Researcher: The target is a bacterial DUF1330 domain-containing protein: MSAYVVTHVRVHDADEYEGFLAAAMPLFKKWGGEIVVGSTECTALEGECPSRVVVQRFPDADSARGFYESEERRNLRDATSECCTFHAILLGDDA

The starting antibody Fv, numbered sequentially along its heavy (H:) and light (L:) chains, is: VH: QVQLRESGPGLVKPSQTLSLTCTVSGDSVLSSVVNWNWIRQRPGRGLEWIGYILRFGITEYNPSLRSRIAISLETAKNQLSLRLSSVSAADTAIYYCARAKFELLIGGFTFGFDFWGQGTLVTVSS VL: DIQMTQSPSSLSASVGDRVTITCRASHNVGNLVNWYQQKPGKAPKLLIYAADKLQSGVPSRFSGSGSRTDFTLTISSLQPEDFAAYYCQQDETTPLTFGQGTRLEIK

Predicted starting complex, target first:
């Protein structure tokens, strides 16, 4: 059963964010991740929206957690912590 | 202008370790949107990807060679290196270093090899 | 591993001809196929990336098309300097893999 992750990203340094993506996207794909919807800008229909919203799909919740909890991703986020503010929400997590 | 140049011994004996260096000019090996690759071309076999390294030391290796490969960055000299252990005649090839630049696409990403070194021939022989 | 199979393995053509080289992937690779030209004694040179995007500095007579598993490199009017080997390469998953190559000879 597919799991979905919704991410909200506020970008503070565009070059560092692109560098994060260059390293993170291969890892994301390795864990079975796919981009369902991605936007460099959103339109607020009600309330405020972040700089970027991405909807990701994984084969299952364990794969999504595997990617987000991986040592490789943790190290990348630590090395690029000033680029951006991430909020990631896992949907469809039926343990 | 980005330029890559491979260097190392042209002759290596069987069972030894092959060591190559790629010197980069016109770009930094720590550039955030690239990865650095080794690719070889064995006689009559076409091109074979060996592996890549990103800044922060993240590597991926071809599974067929993984147990014998180490790729590293030498940041003070703006270089990357390849070590391939326990070589045999099957490792005789022209070895290239290449830059791959990240580009985000709708629905994916790509790393095209946009700059290559001129290549260095390594012969494994007694 | 994703296998890339090119055809033909060799091809003879005259200056001015339209030349087509094909590449088939063993698995769906989306549009993540690159094409390279390699002249004798030289390193490969990127021609096309992401199936149909022309690399900067590459003549417009080169074009690419295809998606999923079937890809084509086209030279619309062959020039004498186009004598070379041509390789496709998939960029979908590691290990990154190349086609076996197509040798283009000028009659």
């Amino acid at each position: 059963m597919s799991a979905y992750v919704v991410t909200h990203v506020r970008v503070h340094d565009a070059d560092e964010y692109e560098g994060f993506l260059a390293a993170a996207m291969p890892l994301f794909k390795k864990w079975g991740g796919e981009i369902v919807v991605g936007s460099t800008e959103c339109t607020a229909l009600e309330g405020e929206c972040p700089s970027r919203v991405v909807v990701q799909r994984f084969p299952d919740a364990d794969s999504a957690r595997g990617f987000y909890e991986s040592e490789e991703r943790r190290n990348l986020r630590d090395a690029t912590s000033e680029c951006c503010t991430f909020h990631a929400i896992l949907l469809g997590d039926d343990a | 202008q980005v330029q890559l140049r491979e260097s190392g011994p042209g002759l290596v004996k069987p069972s030894q370790t092959l060591s190559l260096t790629c010197t980069v000019s016109g770009d930094s090996v720590l550039s955030s949107v690239v990865n650095w690759n080794w690719i070889r071309q064995r006689p009559g076999r076409g091109l074979e990807w060996i592996g890549y390294i990103l800044r922060f030391g993240i590597t991926e290796y071809n599974p067929s060679l993984r147990s014998r490969i180490a790729i590293s960055l030498e940041t003070a000299k703006n270089q990357l290196s390849l070590r391939l252990s326990s070589v045999s005649a099957a490792d005789t090839a022209i070895y290239y270093c290449a830059r791959a630049k990240f580009e985000l696409l709708i629905g994916g990403f790509t790393f095209g090899f946009d700059f290559w070194g001129q290549g260095t021939l390594v012969t494994v022989s007694s | 591993d994703i296998q890339m199979t090119q055809s033909p393995s060799s091809l003879s053509a005259s200056v001015g001809d339209r030349v087509t080289i094909t590449c088939r992937a063993s698995h769906n690779v989306g549009n993540l196929v690159n094409w390279y030209q390699q002249k004798p004694g030289k390193a490969p040179k990127l021609l096309i990336y992401a199936a149909d995007k022309l690399q900067s500095g590459v003549p417009s007579r080169f074009s690419g098309s295809g998606s999923r598993t079937d890809f084509t490199l086209t030279i619309s009017s062959l020039q004498p300097e186009d004598f070379a080997a041509y390789y496709c390469q998939q960029d979908e998953t590691t290990p990154l893999t190349f086609g076996q190559g197509t040798r283009l000879e000028i009659k």

Modeller: Every structure and binding outcome here is a computed prediction, not a measurement.

Researcher: How does the candidate with H:p.Val33Gly and H:p.Tyr52Lys fare?

Modeller: Predicted affinity rises, and it becomes the reference. In CDR-H1, H:Val33 rests against target Glu18, whereas glycine only grazes target Gly19 and Ala22. In CDR-H2, lysine gives up the tyrosine's faint contact with target Pro26, and H:Ile58 leaves target Leu76. These losses don't explain the gain, though glycine may give the loop room beside the helix.

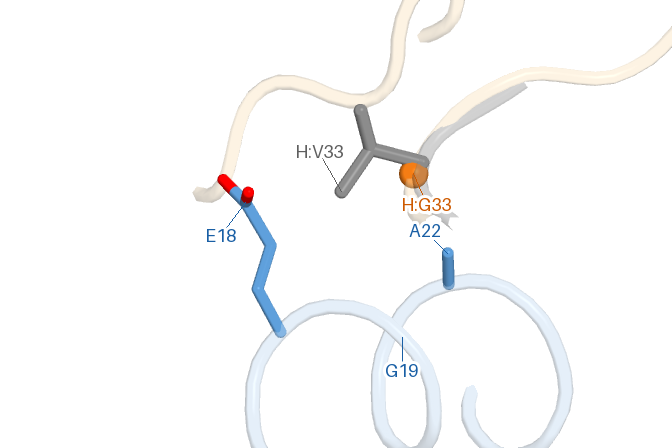
H:p.Val33Gly beside target Glu18, Gly19 and Ala22, with the old side chain gray, the new one orange and target residues blue. Throughout, dashed lines are the polar contacts of just the one model drawn; the description keeps to bonds found in a majority of the models.

Researcher: What about H:p.Ser32Val, H:p.Phe102Tyr and L:p.Leu32Ile?

Modeller: That is a far poorer predicted binder, with no reliable placement. In the reference, H:Phe102 of CDR-H3 lies against target Glu18, Leu21, Ala22 and Met25, a mostly nonpolar patch where a hydroxyl could be costly to bury. H:Ser32 skims target Asp15 and Gly19, and L:Leu32 skims target Lys29. Any of the three substitutions could be responsible.

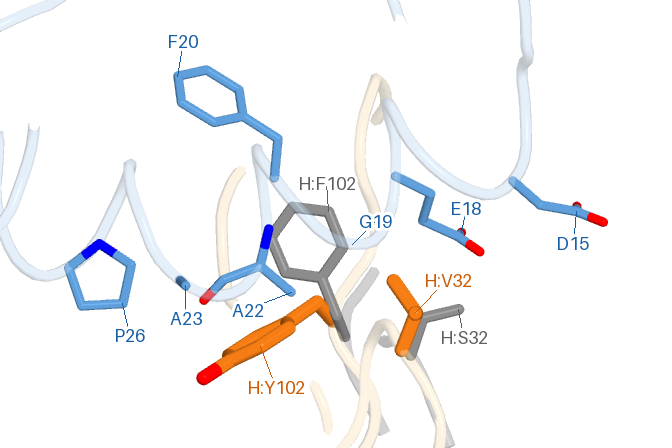
H:p.Phe102Tyr and H:p.Ser32Val laid onto the reference pose, near target Asp15, Glu18, Gly19 and Ala22.

Researcher: And H:p.Ser32Gly with H:p.Ile106Leu?

Modeller: Predicted affinity falls sharply, and the pose becomes uncertain. The serine has only its light contacts, and H:Ile106 in CDR-H3 has no consistent partner, so lost contacts hardly account for it.

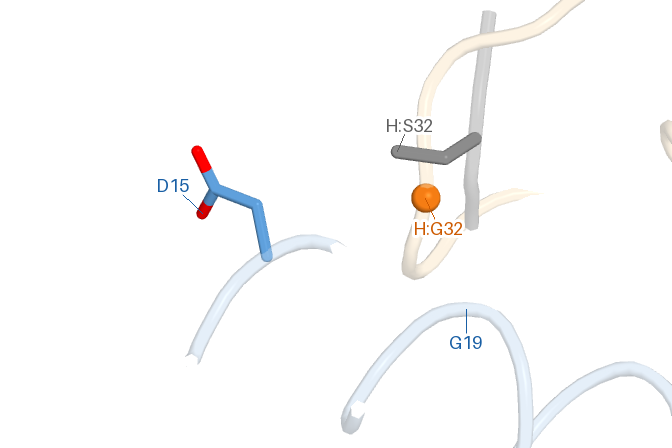
H:p.Ser32Gly near target Asp15 and Gly19.

Researcher: What does H:p.Ile106Leu do alone?

Modeller: It is strongly disfavored by the calculation, again without a dependable pose. It could therefore account for the previous result by itself. Moving the side chain's branch point may alter the loop's preferred shape in this background.

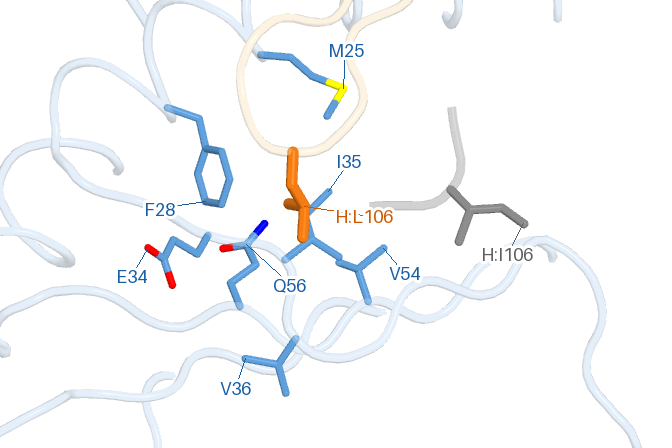
H:p.Ile106Leu laid onto the reference pose, near target Met25, Phe28, Ile35 and Val36.

Researcher: How about H:p.Lys101Arg?

Modeller: It comes out far behind in the prediction, with no settled binding mode. The charge is conserved and the lysine has no stable contact with the target, so any cause is probably indirect, perhaps the larger guanidinium group disturbing the base of CDR-H3.

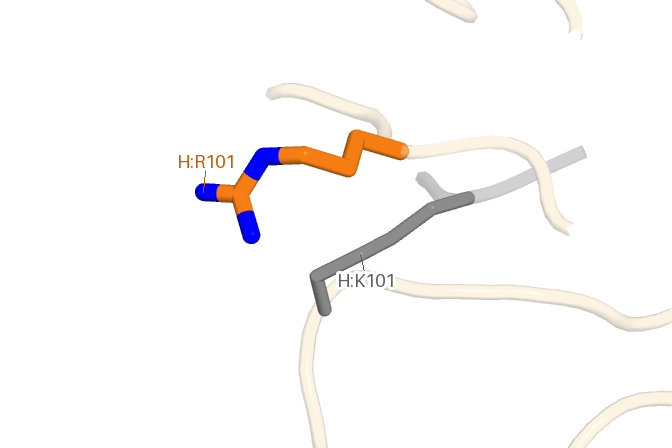
H:p.Lys101Arg, with no target residue close enough to be drawn.

Researcher: What follows from H:p.Phe109Ile and L:p.Thr93Gln?

Modeller: The candidate is predicted to bind much more weakly and cannot be placed with confidence. H:Phe109 in CDR-H3 covers target Met25, Pro26 and Lys29, while L:Thr93 in CDR-L3 has no regular partner. Losing the broad ring is the likelier cause, although the pair isn't separated.

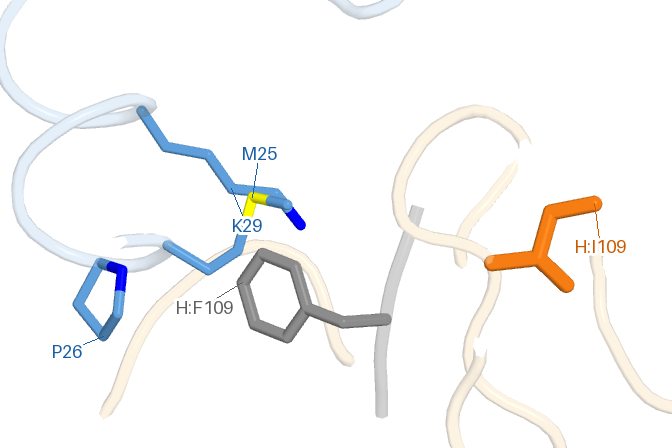
H:p.Phe109Ile beside target Met25, Pro26 and Lys29.

Researcher: Take H:p.Ser32Asp, H:p.Phe109Asp and H:p.Phe111Leu.

Modeller: Predicted affinity drops steeply, leaving no trustworthy pose. Two CDR-H3 rings go at once: H:Phe109, and H:Phe111, which sits on target Ala22 and Pro26. Aspartate is a poor match for that greasy surface, and at H:32 it may be repelled by target Asp15. The reference stays as it is.

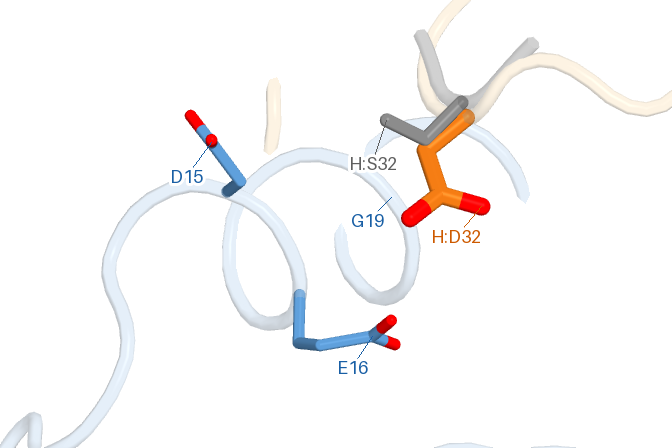
H:p.Ser32Asp laid onto the reference pose, near target Asp15, Glu16 and Gly19.

Researcher: What about H:p.Ser32Gly with H:p.Leu54Asp?

Modeller: This pair comes out ahead in the prediction and is carried forward. H:Gly32 hydrogen-bonds through its backbone to target Asp15, which the serine only brushed. In CDR-H2, aspartate loosens the leucine's contact with target Ala23, but H:Arg55 gains a salt bridge to target Asp15, and H:Phe56 spreads onto target Gly19 and Thr80. The two loops seem to settle together, so neither substitution gets sole credit.

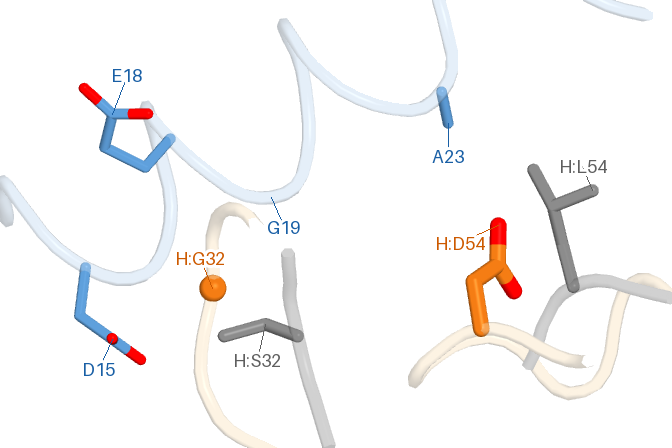
H:p.Ser32Gly and H:p.Leu54Asp with target Asp15, Glu18, Gly19 and Ala23.

Researcher: And H:p.Ser31Gly, H:p.Phe56Tyr and H:p.Ile106Phe?

Modeller: They make a much poorer predicted binder whose pose is unresolved. H:Phe56 nestles among target Gly19, Ala23, Leu76, Ala79 and Thr80, where a hydroxyl may lack room or a partner. H:Ser31 only grazes target Asp15, but H:106 has already proved sensitive, so the tyrosine need not be the cause.

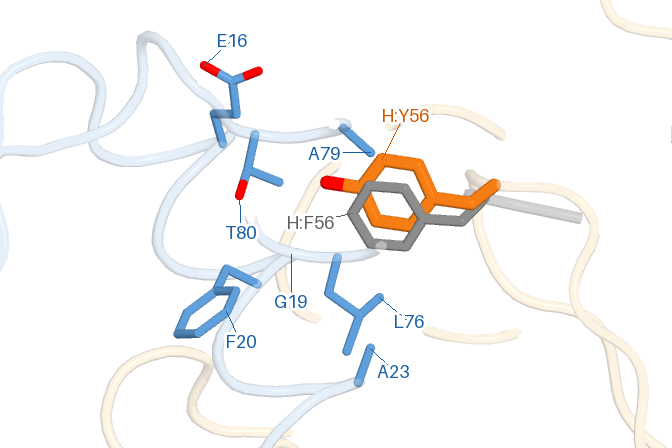
H:p.Phe56Tyr laid onto the reference pose, among target Gly19, Ala23, Leu76, Ala79 and Thr80.

Researcher: What happens with H:p.Lys52Tyr, restoring the original residue?

Modeller: The calculation favors it, making it the new reference. Neither residue holds a consistent contact with the target here, so tyrosine may help by supporting the neighboring loops. This hints that the first candidate's gain came from H:Gly33, though the background has since changed.

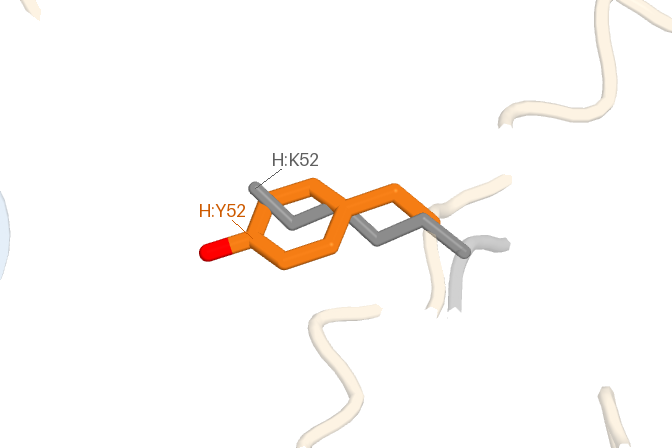
H:p.Lys52Tyr, with no target residue near enough to be shown.

Researcher: How do H:p.Ser31Lys and H:p.Gly107Arg do?

Modeller: Tighter binding is predicted, and both are kept. H:Lys31 brushes target Asp15 as the serine did, perhaps with a better charge match. In CDR-H3, arginine exchanges the glycine's backbone hydrogen bond to target Ile35 for light contact with target Ile35 and Val36. Nearby, H:Leu104 now packs against target Gly38 and H:Ile106 pairs backbone to backbone with it, as H:Gly33 does with target Glu18. H:Phe109 slips off target Pro26, but a better fit along the strand plausibly outweighs that.

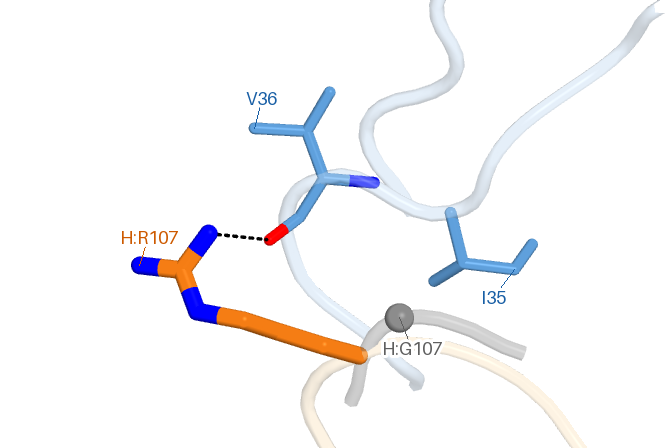
H:p.Gly107Arg beside target Ile35 and Val36.

Researcher: What of H:p.Gly33Asp with H:p.Tyr52Gln?

Modeller: Predicted affinity falls a long way, and no convincing pose remains. With the H:Gly33 backbone bonded to target Glu18, aspartate would add bulk and like charge at close range. Glutamine also removes the tyrosine, which here skims target Pro26 and was preferred to lysine. Both may contribute.

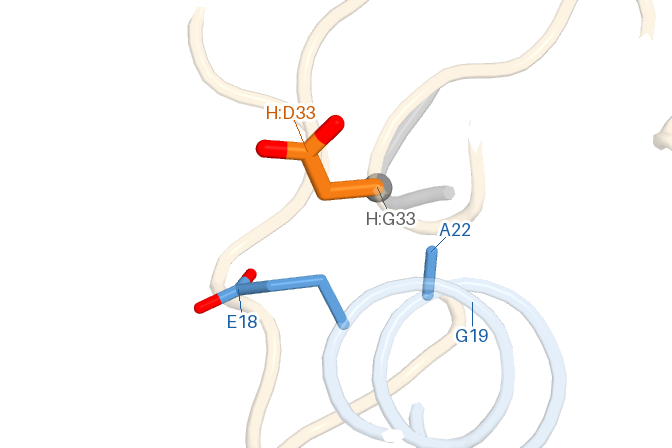
H:p.Gly33Asp laid onto the reference pose, near target Glu18, Gly19 and Ala22.

Researcher: And H:p.Asp54Pro, H:p.Leu105Phe and L:p.Glu92Met?

Modeller: This candidate lands well behind in the prediction. In CDR-L3, methionine keeps the backbone hydrogen bond to target Lys29 and lies against it, but cannot form the glutamate's salt bridge. H:Pro54 loses a faint contact with target Ala23, and H:Phe105 loses those with target Ile35 and Gly38. H:Phe56 shifts from target Ala23 toward Glu16, and H:Leu104 leaves target Gly38. A new backbone hydrogen bond from L:Asp91 to target Lys29 apparently cannot compensate.

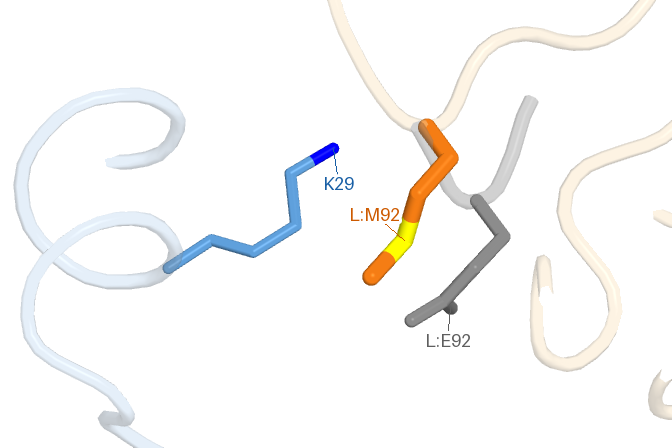
L:p.Glu92Met beside target Lys29.

Researcher: What about H:p.Leu30Thr, H:p.Ile106Leu and H:p.Gly112Tyr?

Modeller: Together they give a better predicted binder, which takes over as the reference. The contacts don't show why: H:Thr30 grazes target Asp15 as before, H:Leu106 keeps the backbone bond to target Gly38, and H:112 stays without a steady partner. Leucine at H:106 was strongly disfavored earlier, so its effect seems to depend on context, perhaps on the loop now pairing with target Gly38 or on the accompanying substitutions.

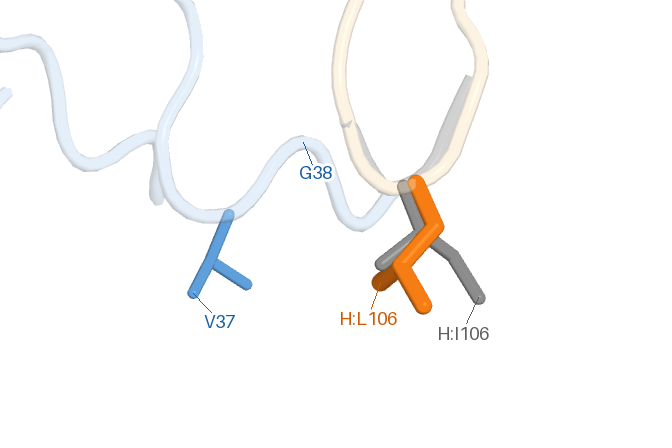
H:p.Ile106Leu beside target Val37 and Gly38.

Researcher: How does H:p.Phe56Val fare?

Modeller: It is predicted to bind far more weakly. The ring spans target Gly19, Ala23, Leu76, Ala79 and Thr80, whereas valine only just reaches target Leu76 and Ala79. As a lone substitution, it suggests that this site needs size as well as hydrophobicity.

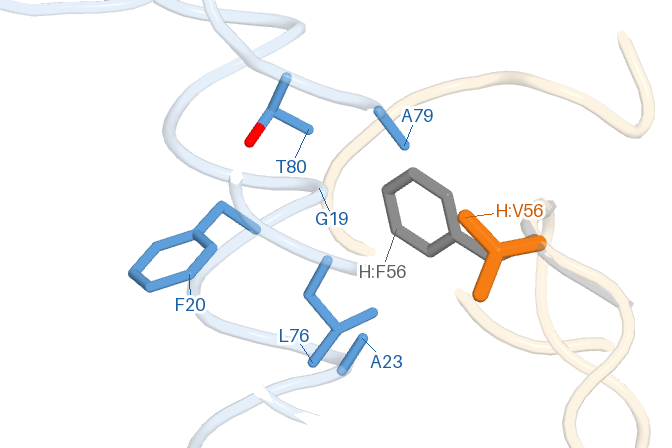
H:p.Phe56Val among target Gly19, Ala23, Leu76, Ala79 and Thr80.

Researcher: Which design is best overall?

Modeller: The reference carrying H:p.Leu30Thr, H:p.Ser31Lys, H:p.Ser32Gly, H:p.Val33Gly, H:p.Leu54Asp, H:p.Ile106Leu, H:p.Gly107Arg and H:p.Gly112Tyr. It comes out far ahead of the start in the prediction, with a confidently modelled interface.

Its sequence is: VH: QVQLRESGPGLVKPSQTLSLTCTVSGDSVTKGGVNWNWIRQRPGRGLEWIGYIDRFGITEYNPSLRSRIAISLETAKNQLSLRLSSVSAADTAIYYCARAKFELLLRGFTFYFDFWGQGTLVTVSS VL: DIQMTQSPSSLSASVGDRVTITCRASHNVGNLVNWYQQKPGKAPKLLIYAADKLQSGVPSRFSGSGSRTDFTLTISSLQPEDFAAYYCQQDETTPLTFGQGTRLEIK

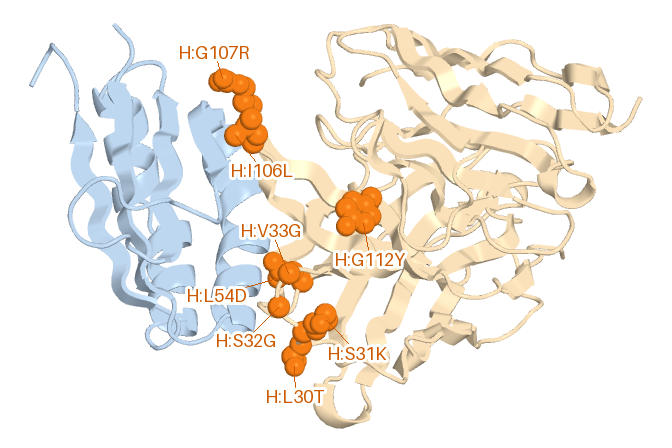
The whole final complex, with the target pale blue, the binder pale orange and side chains that differ from the start as orange spheres.

Researcher: What does this target want from a binder?

Modeller: The predictions favor aromatic rings over its nonpolar helical surface. H:Phe56 spans target Gly19, Ala23, Leu76, Ala79 and Thr80, while H:Phe102, H:Phe109 and H:Phe111 together cover target Leu21, Ala22, Met25, Pro26 and Lys29. Only H:Phe56 is tested in isolation.

They also favor close backbone contact. Glycines at H:32 and H:33 hydrogen-bond to target Asp15 and Glu18, and along the strand H:Leu106 and H:Arg107 bond to the backbone of target Gly38 and Val36. Complementary charges complete the interface: H:Arg55 with target Asp15, H:Glu60 with target Lys30, and L:Glu92 with target Lys29.

The calculation disfavors candidates that shrink those rings or add polar groups to them, put bulk or acid at H:32 or H:33, or remove the charge at L:92, although most of these changes come in combinations. It also favors keeping H:Tyr52 and H:Lys101 and judging H:106 in context, since even residues with little target contact can shift predicted affinity.